Substitutions in an antibody Fv against an antibiotic biosynthesis monooxygenase family protein

The surface covered by the binder spanned a helical stretch, neighbouring strands and a loop, and mixed hydrophobic side chains with charged ones. It belonged to an antibiotic biosynthesis monooxygenase family protein from Gammaproteobacteria.

Target sequence: MCILEMVTFTVKMGVTEEHLQALSQDFEKALKREVPGFIRRSLVKSIANNLWIELIWWDSMKSASLALEVVTKTREFDMYCSALLDGGGNDISYFQAISTV

Starting Fv: VH: DVQLQESGPSLVKPSQTLSLTCSVTGDFVTHGFWSWIRKFPGNRLEYMGYVNPFGKAGYNPSLKSRISITRDTSKNQYYLDLNSVTTEDTATYYCANLHSAYWGQGTLVTVSA VL: DIVLTQSPATLSVTPGNSVSLSCRASQSVDDLLHWYQQKSHESPRLLIKFATELESGIPSRFSGSGSGTDFTLSINSVETEDFGMYFCQQNFQYRFTFGGGTKLEIK

In silico complex, binder last:
Amino acid sequence: MCILEMVTFTVKMGVTEEHLQALSQDFEKALKREVPGFIRRSLVKSIANNLWIELIWWDSMKSASLALEVVTKTREFDMYCSALLDGGGNDISYFQAISTV
Amino acid sequence: DVQLQESGPSLVKPSQTLSLTCSVTGDFVTHGFWSWIRKFPGNRLEYMGYVNPFGKAGYNPSLKSRISITRDTSKNQYYLDLNSVTTEDTATYYCANLHSAYWGQGTLVTVSA
Amino acid sequence: DIVLTQSPATLSVTPGNSVSLSCRASQSVDDLLHWYQQKSHESPRLLIKFATELESGIPSRFSGSGSGTDFTLSINSVETEDFGMYFCQQNFQYRFTFGGGTKLEIK
């Protein structure tokens, strides 16, 4: 059973798309290194506004839960979070994959 | 070593706001979910709420109208505000990170006229 | 919210005997169920994580079993230091709740 983690966020003034993409790629390396059950990740931006979404696929809720205990202590996570606007409506949601295209 | 220390008043009058601080050393309040839990005189534990790695709070529905949990990453602290307290809010209040099994020692707050 | 129902509320046991404590969830929490001990005037102490995994430093007489909705904490050969409150706690989808607790007391 696949689980989709959806993290919505905004970024601090002055953070470029190139810089955020590099932070996101480093974060992916930390996920692959540290968390069993990580499947894949995508970073997307809203066409209409300054909203970003990290889409992270996990093999289970257990893996997603363990990731918070492990990856949040990495340098890559700290660097990524430093670019995000704190309290700016950021959110984490979880979904069960029913079908994909 | 990670240490959590609750601080704030031990006595609060009814209808006032209970405000507590958790000071964290040895880890960062941006790492995971940081919680407030309370223990009532009858030894029942109640989960009150958290602040997540992005600074967003989540609350126990029974408290949602009167609770606020916030953080200050520069001080490495997070906070509890519980509005409009009554004597039923008398409890020992703990700060905790449940995923990492970190707990403060707890602070007794008595709500009394 | 996910309700955790613990039974019995109080369990009296003679030291040396074994006991089992029950926790039932109102909906599946997979294995995201954890067990805590709390003695008087102490902070809660994690015993079992993820339903079955013994926390480092916890005596092997403690064990956990179950998944989904029905969970059990077992204490083999209860010792005098084991008396106190026991709580289950779940964090499925970040909706944290505690059970009502079981008091383990000397018979």

All structures and effects on binding came from computation, not from experiment. Binder residues are marked HC (heavy chain) or LC (light chain) and numbered sequentially along each chain. Each variant was made from, and compared with, the baseline, meaning the best design up to that point. The starting Fv could not be placed reliably on the target.

1. LC p.Phe50Tyr probably made little difference to predicted binding. It added a hydroxyl to an aromatic ring in CDR-L2, but neither form had a dependable pose in which to examine contacts. The starting Fv remained the baseline.

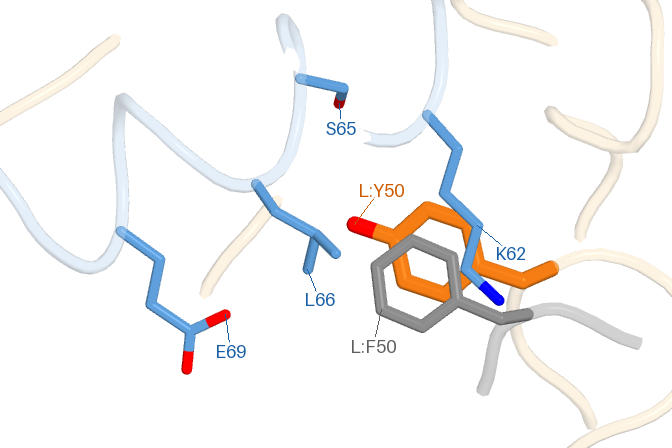
LC p.Phe50Tyr, with the old side chain in gray, the new one in orange, and target Lys62, Ser65, Leu66 and Glu69 in blue. These views use one predicted model apiece and draw its polar contacts as dashes; the description keeps to bonds found in a majority of the models.

2. Against the target, the LC p.Leu32Trp form was predicted to perform worse than the baseline. A bulky indole may have been hard to accommodate in CDR-L1, although the placement was too uncertain to tell. Leucine was kept.

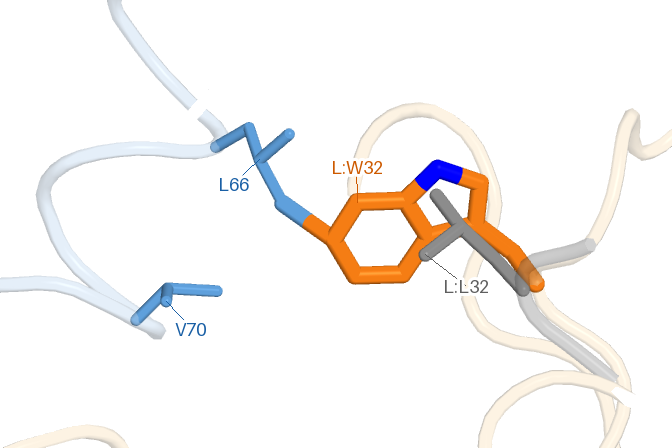
LC p.Leu32Trp with target Leu66 and Val70, the old binder laid onto the new pose.

3. HC p.Ser100Glu: no appreciable change in computed binding. Putting a negative charge into CDR-H3 left the pose unresolved, and the substitution was not carried forward.

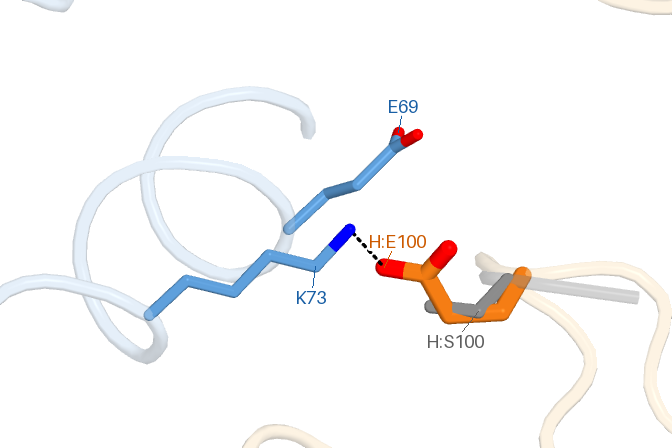
HC p.Ser100Glu with target Glu69 and Lys73.

4. Under HC p.His31Gln, interaction with the target was expected to be disfavoured. Glutamine could still offer hydrogen bonds from this CDR-H1 position but lacked the ring. That suggested a role for histidine's shape, though no trustworthy contacts were available to check. The baseline stood.

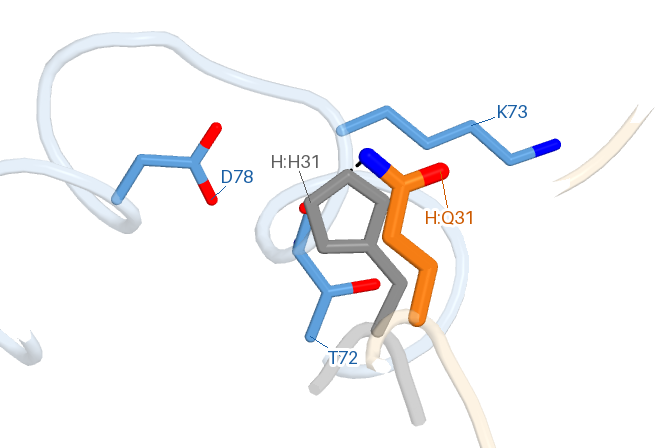
HC p.His31Gln with target Thr72, Lys73 and Asp78.

5. The binder was modified through HC p.His31Arg, HC p.Pro53Val and LC p.Phe50Ser, and its predicted affinity fell. CDR-H1 gained a long cationic side chain, CDR-H2 lost a rigid proline, and CDR-L2 lost an aromatic ring. No single change could be blamed, and all were discarded.

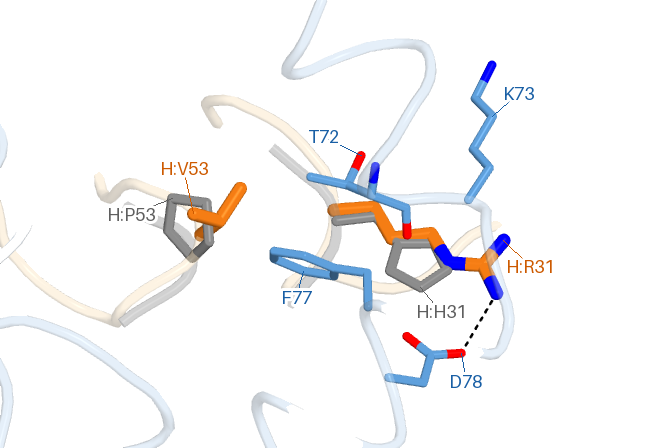
HC p.His31Arg and HC p.Pro53Val with target Thr72, Lys73, Phe77 and Asp78.

6. Together, HC p.His31Trp, HC p.Gly32Asn and HC p.Lys56Gln probably impaired binding, as modelled. They enlarged adjacent CDR-H1 residues and removed a positive charge from CDR-H2. The complex remained poorly defined, so contacts offered no explanation, and the set was dropped.

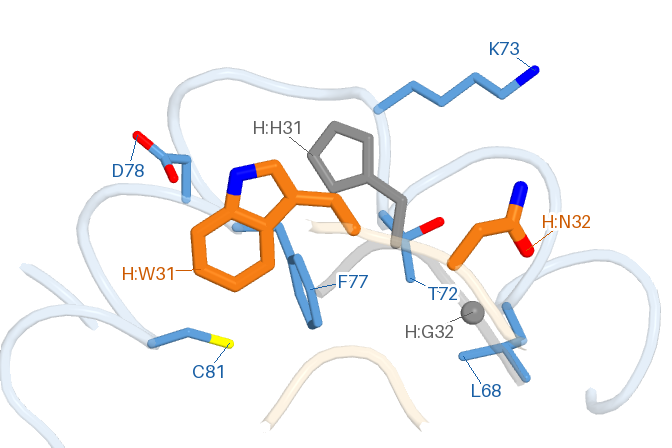
HC p.His31Trp and HC p.Gly32Asn with target Leu68, Thr72, Lys73, Phe77, Asp78 and Cys81.

7. The form carrying only HC p.His31Trp was computed to perform worse than the baseline. It too lacked a reliable pose, but it showed that the larger ring was unfavourable without the other two substitutions. Histidine stayed.

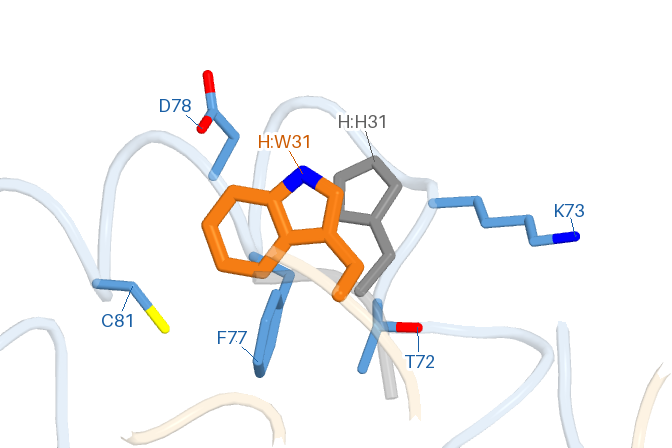
HC p.His31Trp with target Thr72, Lys73, Phe77, Asp78 and Cys81.

8. LC p.Tyr94Phe: a far better predicted binder. Removing one hydroxyl from CDR-L3 turned an uncertain placement into a defined pose, with the phenylalanine resting against target Met61, Leu68 and Tyr94. This largely hydrophobic patch plausibly preferred a plain ring, since burying a hydroxyl without a hydrogen-bond partner is costly. The variant became the baseline.

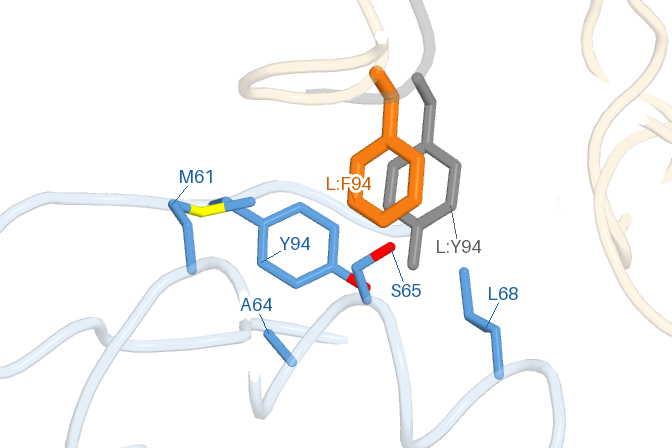
LC p.Tyr94Phe with target Met61, Ala64, Ser65, Leu68 and Tyr94.

9. Under HC p.His31Tyr, interaction was predicted to be strongly disfavoured. In the baseline, this histidine lay against target Thr72 and Phe77 and formed a hydrogen bond with target Asp78. With tyrosine, the Fv no longer had a reliable pose. Glutamine and tryptophan had also fared worse, suggesting that the site needed a ring both compact and polar. Histidine was retained.

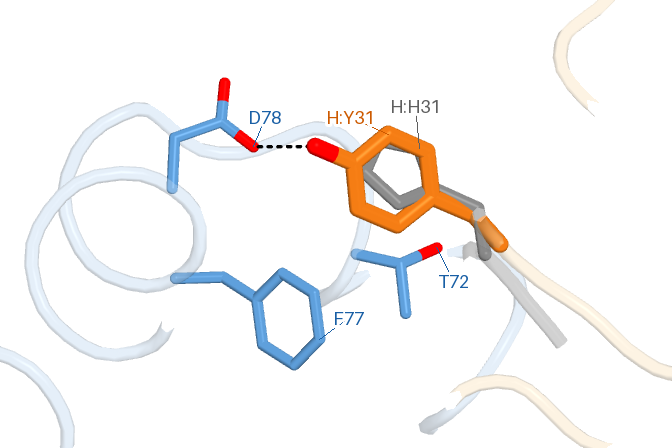
HC p.His31Tyr with target Thr72, Phe77 and Asp78.

10. LC p.Phe50Ile was introduced, and modelled affinity fell. Phenylalanine had contacted target Lys62 and Leu66, whereas isoleucine reached only the leucine. The salt bridge from LC Glu53 to target Lys62 disappeared, as did hydrogen bonds from HC Asn52 to target Asp91 and from HC His99 to target Ser65, although HC His99 gained contact with target Glu69. The flat ring may have helped hold the lysine in place for charge pairing, and it was kept.

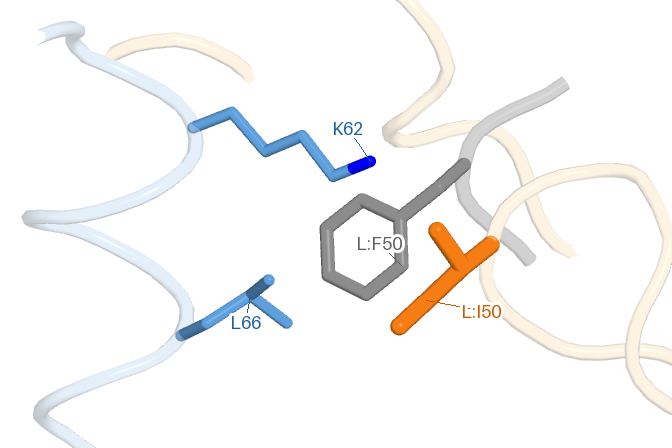
LC p.Phe50Ile with target Lys62 and Leu66.

11. HC p.Lys56His probably weakened binding in the prediction. The CDR-H2 lysine had leaned on target Asp91, and histidine preserved that contact while adding a hydrogen bond to it. Elsewhere, HC His31 gained contact with target Lys73, but HC Thr73 lost its hydrogen bond to target Asp86. Giving up a positive charge beside an aspartate may have cost more than the new bond returned. The baseline was unchanged.

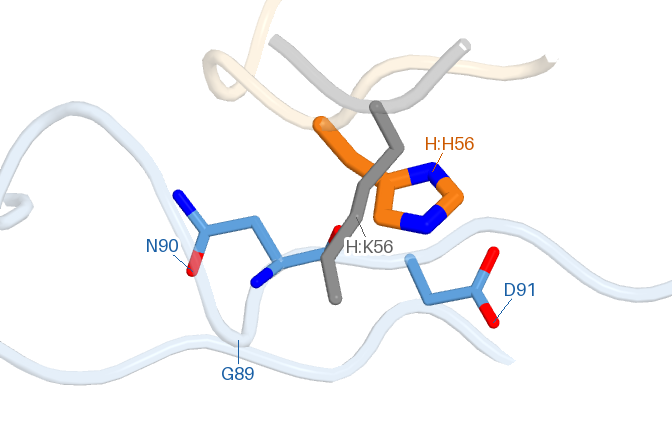
HC p.Lys56His with target Gly89, Asn90 and Asp91.

12. The LC p.Asp31Trp form was expected to perform worse than the baseline. The CDR-L1 aspartate had made a salt bridge with target Lys62, while tryptophan found no lasting partner. Heavy-chain contacts also shifted, with gains at target Thr72, Lys73 and Phe77 and losses at target Asp86 and Asp91. Bulk seemed a poor replacement for complementary charge, and aspartate stayed.

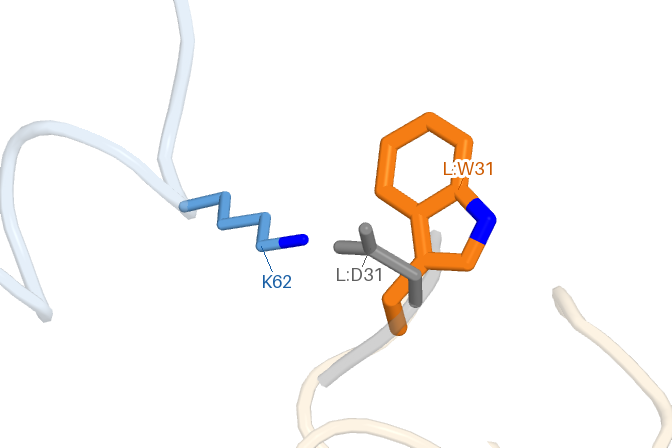
LC p.Asp31Trp with target Lys62.

13. HC p.Phe33Tyr, HC p.His99Lys and LC p.Phe50Tyr: a far worse predicted binder. In the baseline, HC Phe33 in CDR-H1 and HC His99 in CDR-H3 both touched target Leu68, the histidine hydrogen-bonded to target Ser65, and LC Phe50 covered target Lys62 and Leu66. The variant could not be placed with confidence and was discarded. Added polarity around target Leu68 was a possible cause, but neither HC substitution was tested alone, and the neutral result for LC p.Phe50Tyr had come from a different baseline.

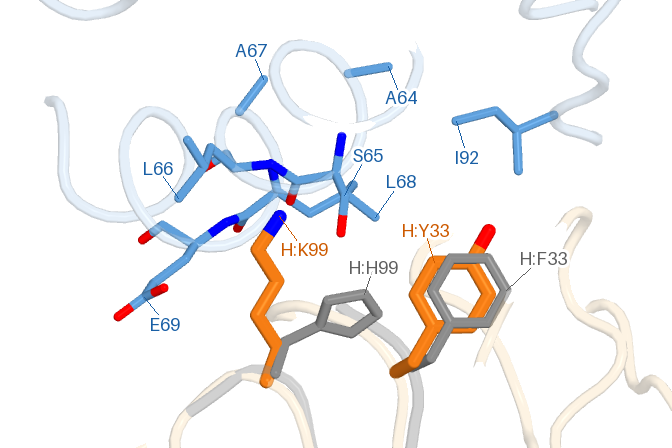
HC p.His99Lys and HC p.Phe33Tyr with target Ala64 through Glu69 and Ile92, the variant laid onto the earlier design's pose.

14. Under LC p.Gln93Met, interaction with the target was predicted to be favoured. Glutamine in CDR-L3 had contacted only target Met61, whereas methionine also reached target Tyr94. In addition, HC Asn52 gained contact with target Ile92. A flexible nonpolar side chain likely suited the hydrophobic patch already engaged by LC Phe94 better than an amide did. This variant became the baseline.

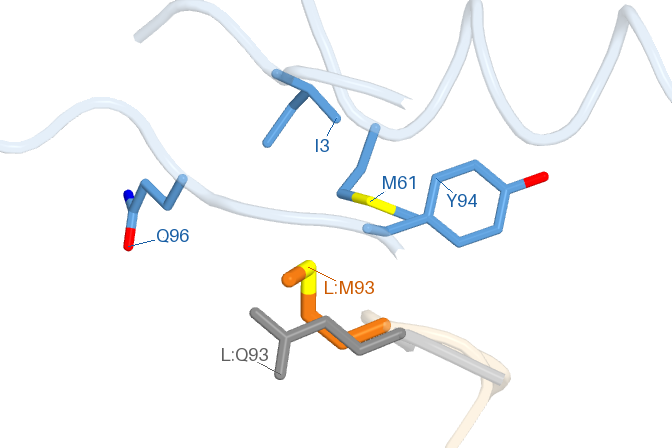
LC p.Gln93Met with target Ile3, Met61, Tyr94 and Gln96.

15. The binder was modified through HC p.Asp27Ser, HC p.Pro53Gln and LC p.Phe92Trp, and its computed affinity rose. HC position 27 in CDR-H1 made no persistent contact in either form. In CDR-H2, glutamine packed against target Ile92, which proline had only grazed, while in CDR-L3 tryptophan took over phenylalanine's contact with target Met61. LC Lys49 gained a salt bridge with target Glu69, and HC Asn52 lost its interactions with target Asp91 and Ile92. Fuller packing and the new charge pair may have helped, but no substitution could be credited alone. All three were carried forward.

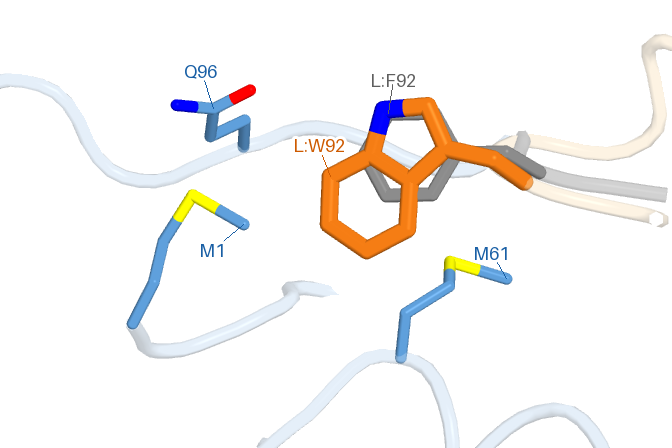
LC p.Phe92Trp with target Met1, Met61 and Gln96.

The best design overall was variant 15: VH: DVQLQESGPSLVKPSQTLSLTCSVTGSFVTHGFWSWIRKFPGNRLEYMGYVNQFGKAGYNPSLKSRISITRDTSKNQYYLDLNSVTTEDTATYYCANLHSAYWGQGTLVTVSA VL: DIVLTQSPATLSVTPGNSVSLSCRASQSVDDLLHWYQQKSHESPRLLIKFATELESGIPSRFSGSGSGTDFTLSINSVETEDFGMYFCQQNWMFRFTFGGGTKLEIK

It combined HC p.Asp27Ser and p.Pro53Gln with LC p.Phe92Trp, p.Gln93Met and p.Tyr94Phe. Its predicted binding was far better than that of the starting Fv, and its interface was modelled with moderate confidence.

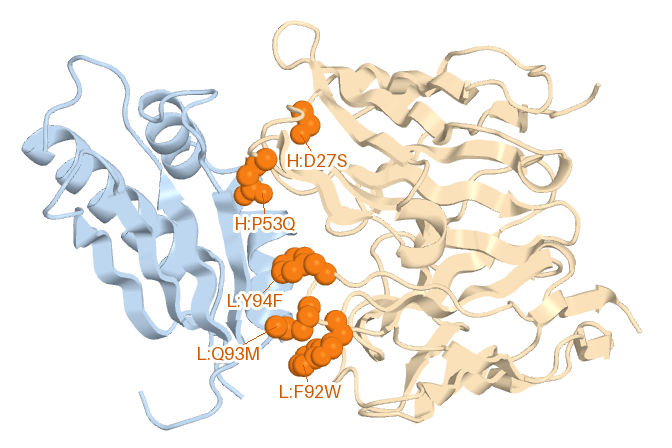
The whole final complex, with the target in pale blue, the binder in pale orange, and side chains that differ from the start as orange spheres.

The predictions favoured, most clearly, a hydrophobic CDR-L3 around target Met61. LC Trp92, Met93 and Phe94 all touched that residue in the final model, and the phenylalanine also reached target Leu68 and Tyr94. Next to this patch, target Lys62 was matched by the acidic LC Asp31 and Glu53 and flanked by the nonpolar LC Leu32 and Phe50.

In the heavy chain, the predictions favoured a small polar ring, HC His31, facing target Thr72, Phe77 and Asp78, and a cationic HC Lys56 beside target Asp91. The rings of HC Phe33 and His99 covered target Leu68, while HC Phe33, Gln53 and Phe54 met target Ile92. HC Phe54 also reached target Val7 and Leu84, and framework salt bridges joined HC Arg71 to target Asp86 and LC Lys49 to target Glu69, though these three binder positions were never varied.

The predictions argued against a hydroxyl on LC Phe94, replacing HC His31, removing the ring of LC Phe50, placing tryptophan at LC position 31 or 32, and trading HC Lys56 for histidine. They also counselled caution in adding polarity around target Leu68.